User: The target is a HEPN domain-containing protein from Sphingopyxis.

Target sequence: MATNVKPYPGEQAGPISLRLLADQYRRAAVLLRDNGQRGHPMSWAPFRLTAVQAIELYLTAFLLHRGSSAVEVRRMGHHLGLRAEAAAIAGLQLRKRTHDHLISLSASREYLVTRYCPDGLETASQINRLAATLAEVTHKTAVAGASFPSQSVIDR

Starting minibinder: SRKYRLTYESESGLEVTMEAEVDGDDVTITVKVGDVEESFSGTVDRSDRDAVLMAIDEVFDKLNKDIEDVEPDVEVLDEFVNALQQ

Model: Every structure and effect on binding here is a computational judgment of a predicted interface, not a measurement.

User: What happens with K to R at position 3, L to A at position 53 and M to E at position 54 of the binder?

Model: The result is a predicted loss, so the starting design remains the parent. In binder helix 1, A53 and E54 still lie against target R95, and A53 adds a backbone hydrogen bond to it. Position 3, in strand 1, makes no lasting contact either way. Binder N64 loses its hydrogen bond to target R97, which may contribute, but no single replacement can be blamed.

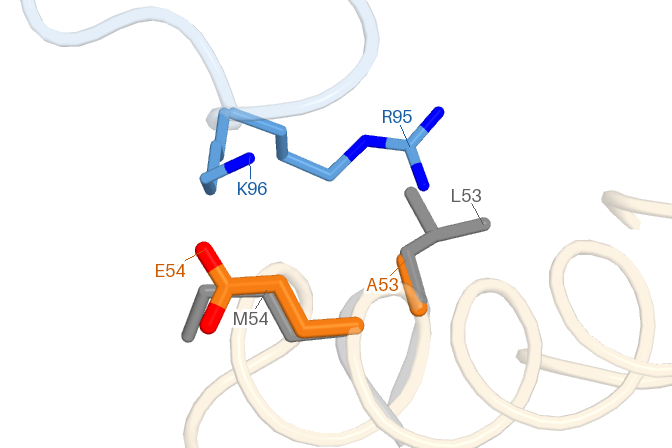
L to A at position 53 and M to E at position 54 near target R95, with old side chains gray, new ones orange and target residues blue. The close-ups each come from a single predicted structure, whose polar contacts are dashed; some don't hold up in repeat predictions, and the text doesn't count them.

User: What about L to A at position 53, D to K at position 69 and D to S at position 73?

Model: This design is predicted to bind better and becomes the parent. A53 still touches target R95, and loop position 73 still grazes target N128. Loop residue 69 trades its hydrogen bond with target S125 for contact with target Q126, to which binder E71 gains hydrogen bonds. That polar grip may outweigh binder E11 letting go of target N128.

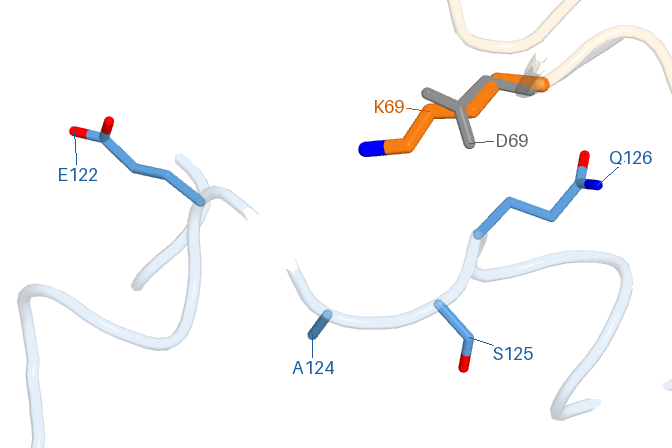
D to K at position 69, beside target S125 and Q126.

User: And N to D at position 64?

Model: It brings a predicted gain and is carried forward. On helix 1, a hydrogen bond to target R97 becomes a salt bridge. Aspartate is about the size of asparagine, so the benefit probably comes from placing a negative charge beside the arginine.

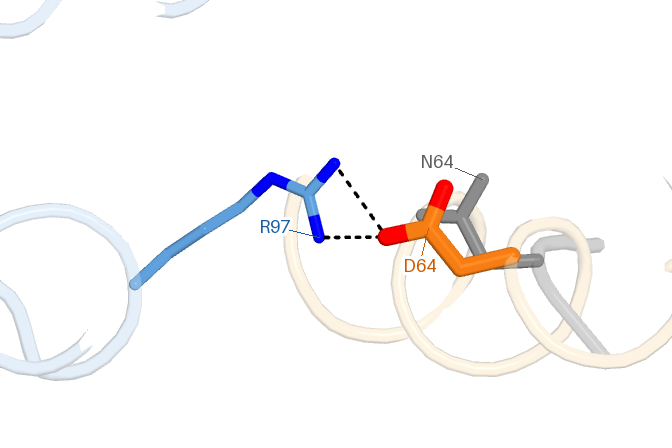
N to D at position 64, with target R97.

User: How do M to E at position 54 and V to P at position 74 fare?

Model: Predicted binding is about the same, and the parent stays. E54 rests against target R95 as methionine does, while P74 in helix 2 keeps valine's contact with target A131 and A132. Proline's compact, nonpolar ring plausibly suits those alanines. Binder E9 also reaches target R38, without evident benefit.

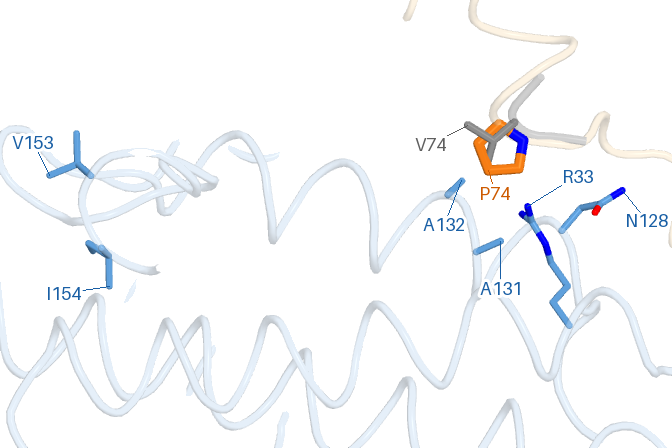
V to P at position 74, near target A131 and A132.

User: What of G to E at position 13, D to W at position 50 and D to W at position 57?

Model: They give a large predicted loss and are dropped. In the parent, strand 2's G13 skims target R38, while helix 1's D50 and D57 form salt bridges with target K140 and R95, respectively. The new design cannot be placed reliably, but exchanging those charges for bulky rings is a likely cause.

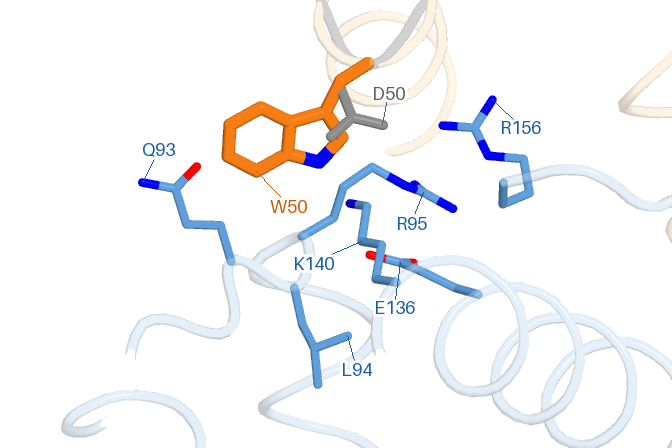
D to W at position 50, overlaid on the parent's pose near target R95 and K140.

User: Suppose the replacements are K to R at position 3 and E to A at position 75?

Model: The prediction hardly moves, so neither is kept. Position 3 again has no stable contact. A75 gives up helix 2's salt bridge to target R33, suggesting that this pairing is dispensable.

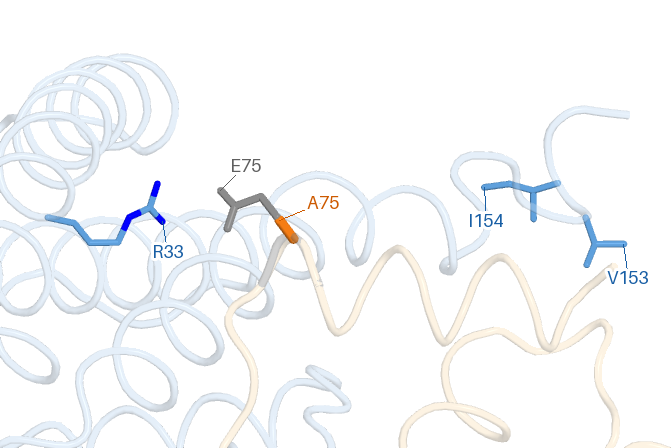
E to A at position 75, with target R33.

User: What follows from K to T at position 32 and L to S at position 77?

Model: The design is predicted to bind far worse, and the parent stands. Neither K32 in strand 3 nor L77 in helix 2 steadily touches the target, so contacts do not explain why the binding arrangement becomes uncertain. Losing a hydrophobic leucine might disturb the binder's own fold.

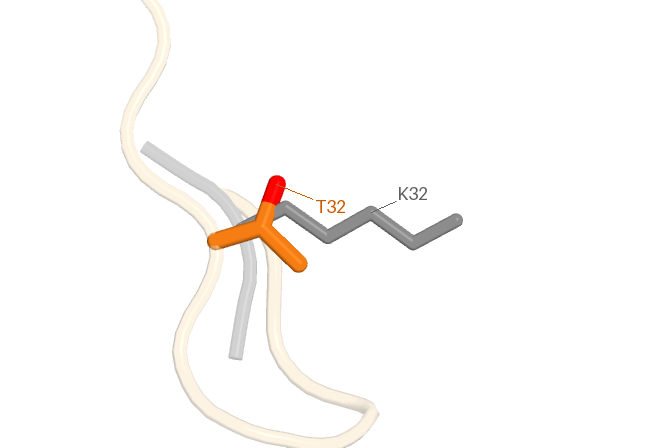
K to T at position 32, overlaid on the parent's pose with no target residue nearby.

User: How about E to P at position 11, D to E at position 61 and E to Q at position 75?

Model: A large predicted loss rules this set out. The parent's loop residue E11 hydrogen-bonds to the backbone of target I127, while D61 and E75 pair with target R97 and R33. No dependable complex emerges afterward. Proline might distort the loop, though its effect is not isolated.

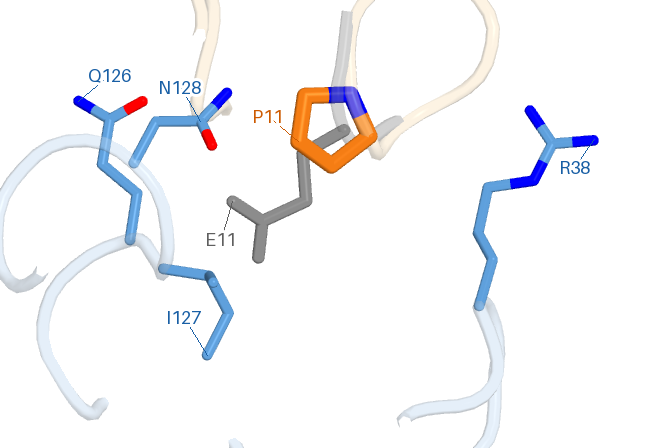
E to P at position 11, overlaid on the parent's pose near target Q126 and I127.

User: And D to M at position 50, D to Q at position 57 and D to E at position 61?

Model: This design is predicted to bind much worse and is set aside. Its placement is unresolved. E61 retains the charge that pairs with target R97, so neutralizing the helix 1 partners of target K140 and R95 seems the likelier problem.

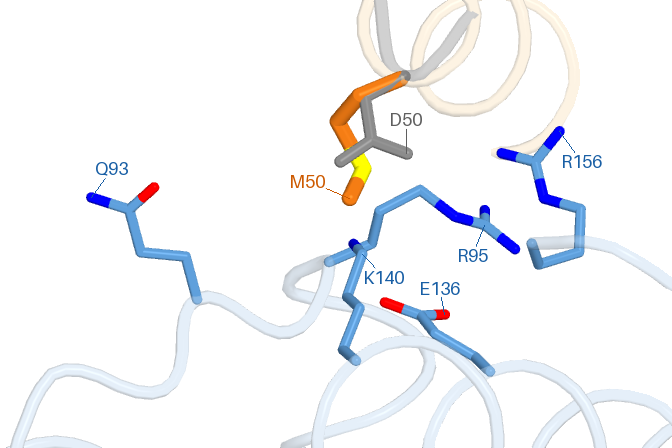
D to M at position 50, overlaid on the parent's pose beside target R95 and K140.

User: What do D to H at position 57, D to Y at position 64 and V to Y at position 74 do?

Model: The predicted loss is large, leaving the parent in place. The acids pairing with target R95 and R97 are gone, and a big ring replaces the valine against target A131 and A132. Lost attraction and crowding are both plausible, but there is no trustworthy structure to check.

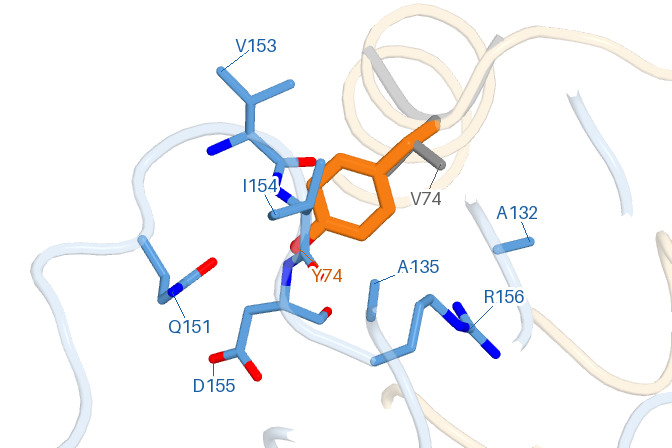
V to Y at position 74, overlaid on the parent's pose near target A132 and A135.

User: What about K to T at position 69, P to Y at position 72 and V to M at position 74?

Model: Together they cause a large predicted loss and are discarded. In the parent, K69 touches target Q126, P72 brushes target N128 and V74 meets the target's alanines. The new contacts are uncertain. Removing proline may loosen the loop carrying binder E71, or the larger side chains may not fit.

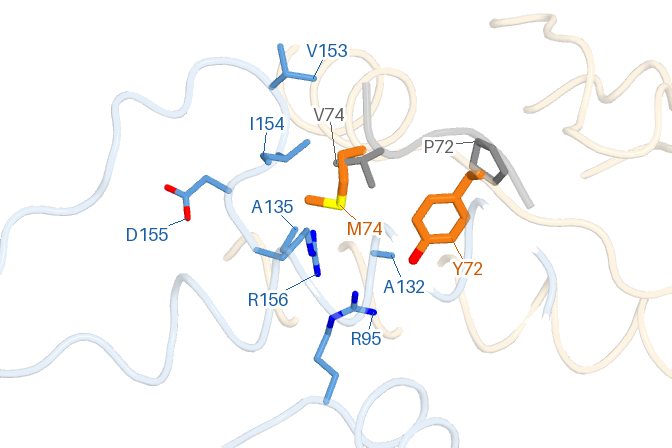
V to M at position 74 and P to Y at position 72, overlaid on the parent's pose with target R95 and A132.

User: And D to G at position 35?

Model: Predicted binding stays level, and the parent is retained. This loop position has no persistent target contact with either residue, which may explain its tolerance. Binder E9 gains contact with target R38, again with no clear benefit.

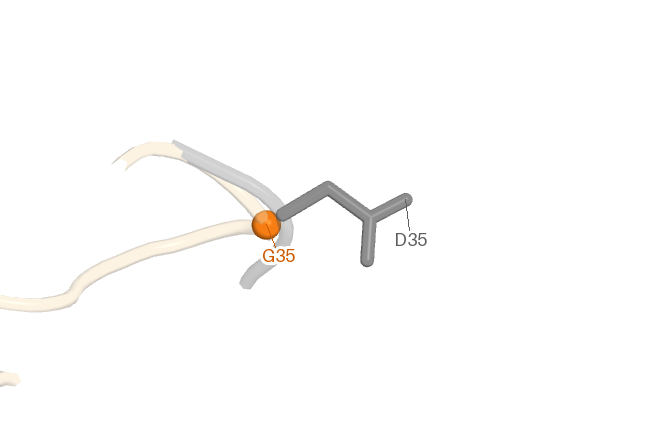
D to G at position 35, with no target residue nearby.

User: How does N to S at position 82 fare?

Model: It is predicted to bind far worse, so N82 stays. Neither side chain at this helix 2 position consistently reaches the target, and the contacts leave the result unexplained.

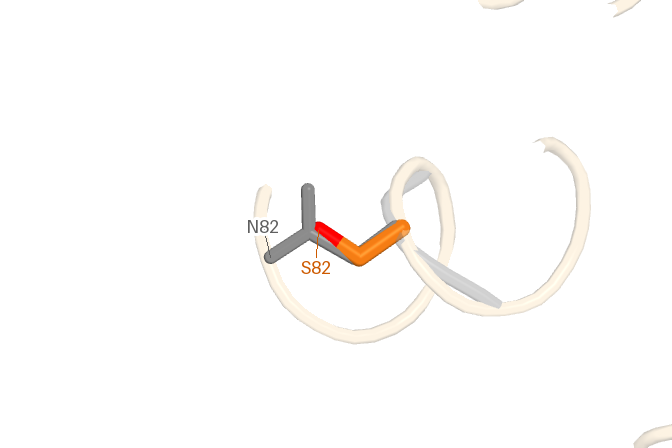
N to S at position 82, with the parent overlaid on the new pose and no target residue nearby.

User: What happens with D to Y at position 57?

Model: That replacement alone produces a large predicted loss and is rejected. Binder D57 forms a salt bridge with target R95 and lies against target R97, whereas the tyrosine design finds no convincing position. A small acid appears to suit these arginines, although charge and size are not separated here.

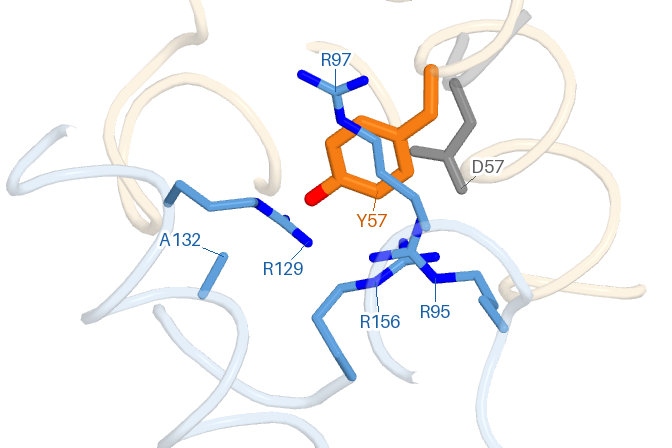
D to Y at position 57, overlaid on the parent's pose near target R95 and R97.

User: And E to Y at position 11?

Model: There is essentially no predicted change, so E11 remains. Tyrosine gives up the hydrogen bond to target I127's backbone but lies against target W44, I127 and N128, and its own backbone bonds to target R38. Nearby, binder V70 loses its backbone hydrogen bond to target Q126. These exchanges may cancel out.

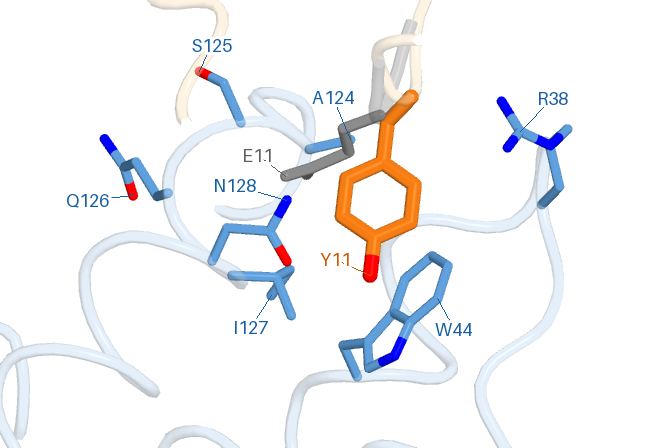
E to Y at position 11, among target R38, W44, I127 and N128.

User: What of E to D at position 11, D to E at position 50 and E to G at position 71?

Model: The outcome is a large predicted loss, and none is adopted. The modelled complex is unreliable. Positions 11 and 50 stay acidic, but glycine removes the side chain that bridges target R97 and R129 and makes the loop more flexible. That makes position 71 the main suspect, without isolating it.

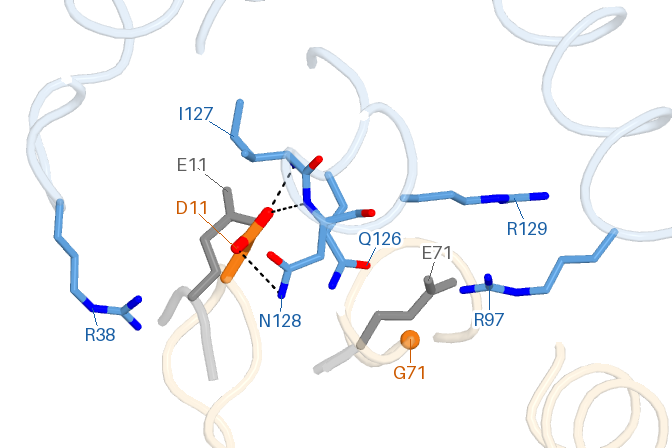
E to D at position 11 and E to G at position 71, with target R38, R97 and R129.

User: How about D to E at position 61 and E to K at position 68?

Model: This pair yields a predicted gain and becomes the parent. E61 preserves helix 1's salt bridge to target R97, loop position 68 has no regular contact before or after, and binder E9 now touches target R38. Glutamate's longer reach or the loop's altered charge could help, but neither can be credited alone.

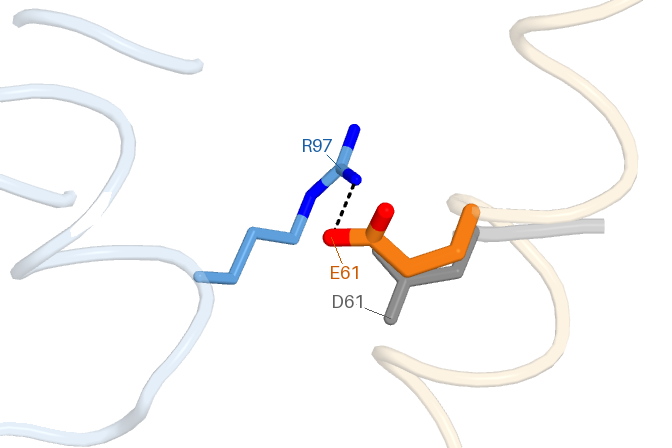
D to E at position 61, with target R97.

User: And D to G at position 50, K to N at position 69 and E to Q at position 71?

Model: The design is predicted to bind much worse and is not kept. It has no well-defined placement. The replacements remove the charges pairing with target K140, R97 and R129 and alter the residue touching target Q126. Glutamine nearly matches glutamate's shape, so charge may matter at position 71, though glycine could also weaken helix 1.

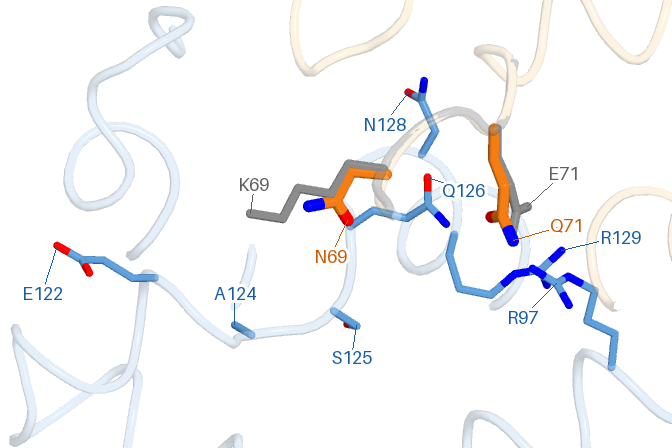
E to Q at position 71 and K to N at position 69, overlaid on the parent's pose near target R97, Q126 and R129.

User: Which design is best overall, and what does this target want?

Model: The best carries A53, E61, D64, K68, K69 and S73, and is predicted to bind far better than the start.

Its sequence: SRKYRLTYESESGLEVTMEAEVDGDDVTITVKVGDVEESFSGTVDRSDRDAVAMAIDEVFEKLDKDIKKVEPSVEVLDEFVNALQQ

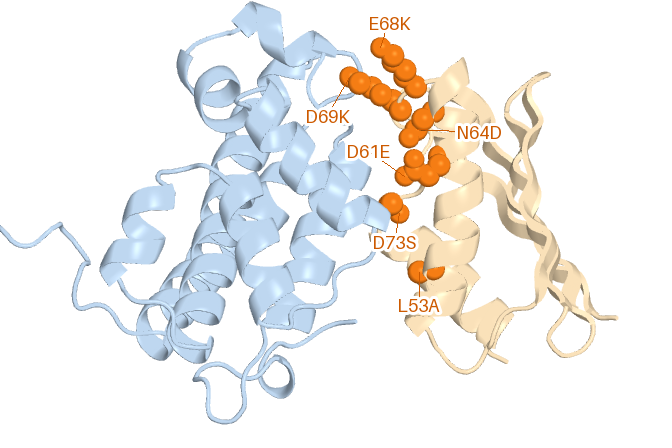
The final complex, with the target pale blue, the binder pale orange and side chains that differ from the start as orange spheres.

The predictions favor an acidic binder face against the target's basic residues. On helix 1, binder D50 pairs with target K140, D57 with target R95, and E61 and D64 with target R97. Single replacements give the clearest support for aspartate at positions 57 and 64. In the following loop, binder E71 bridges target R97 and R129, while binder K69, V70 and E71 engage target Q126. A compact nonpolar residue at position 74 appears to suit target A131 and A132.

Binder E9, E75 and D78 add salt bridges to target R38, R33 and R156, respectively, although E75 seems optional. Position 11 accepts glutamate or tyrosine.

The predictions disfavor tyrosine at binder position 57, serine at 82, and combinations that strip the acids from 50, 57 or 71 or enlarge 74. They also argue for care away from the interface, where some replacements bring large predicted losses despite having no steady target contact to lose.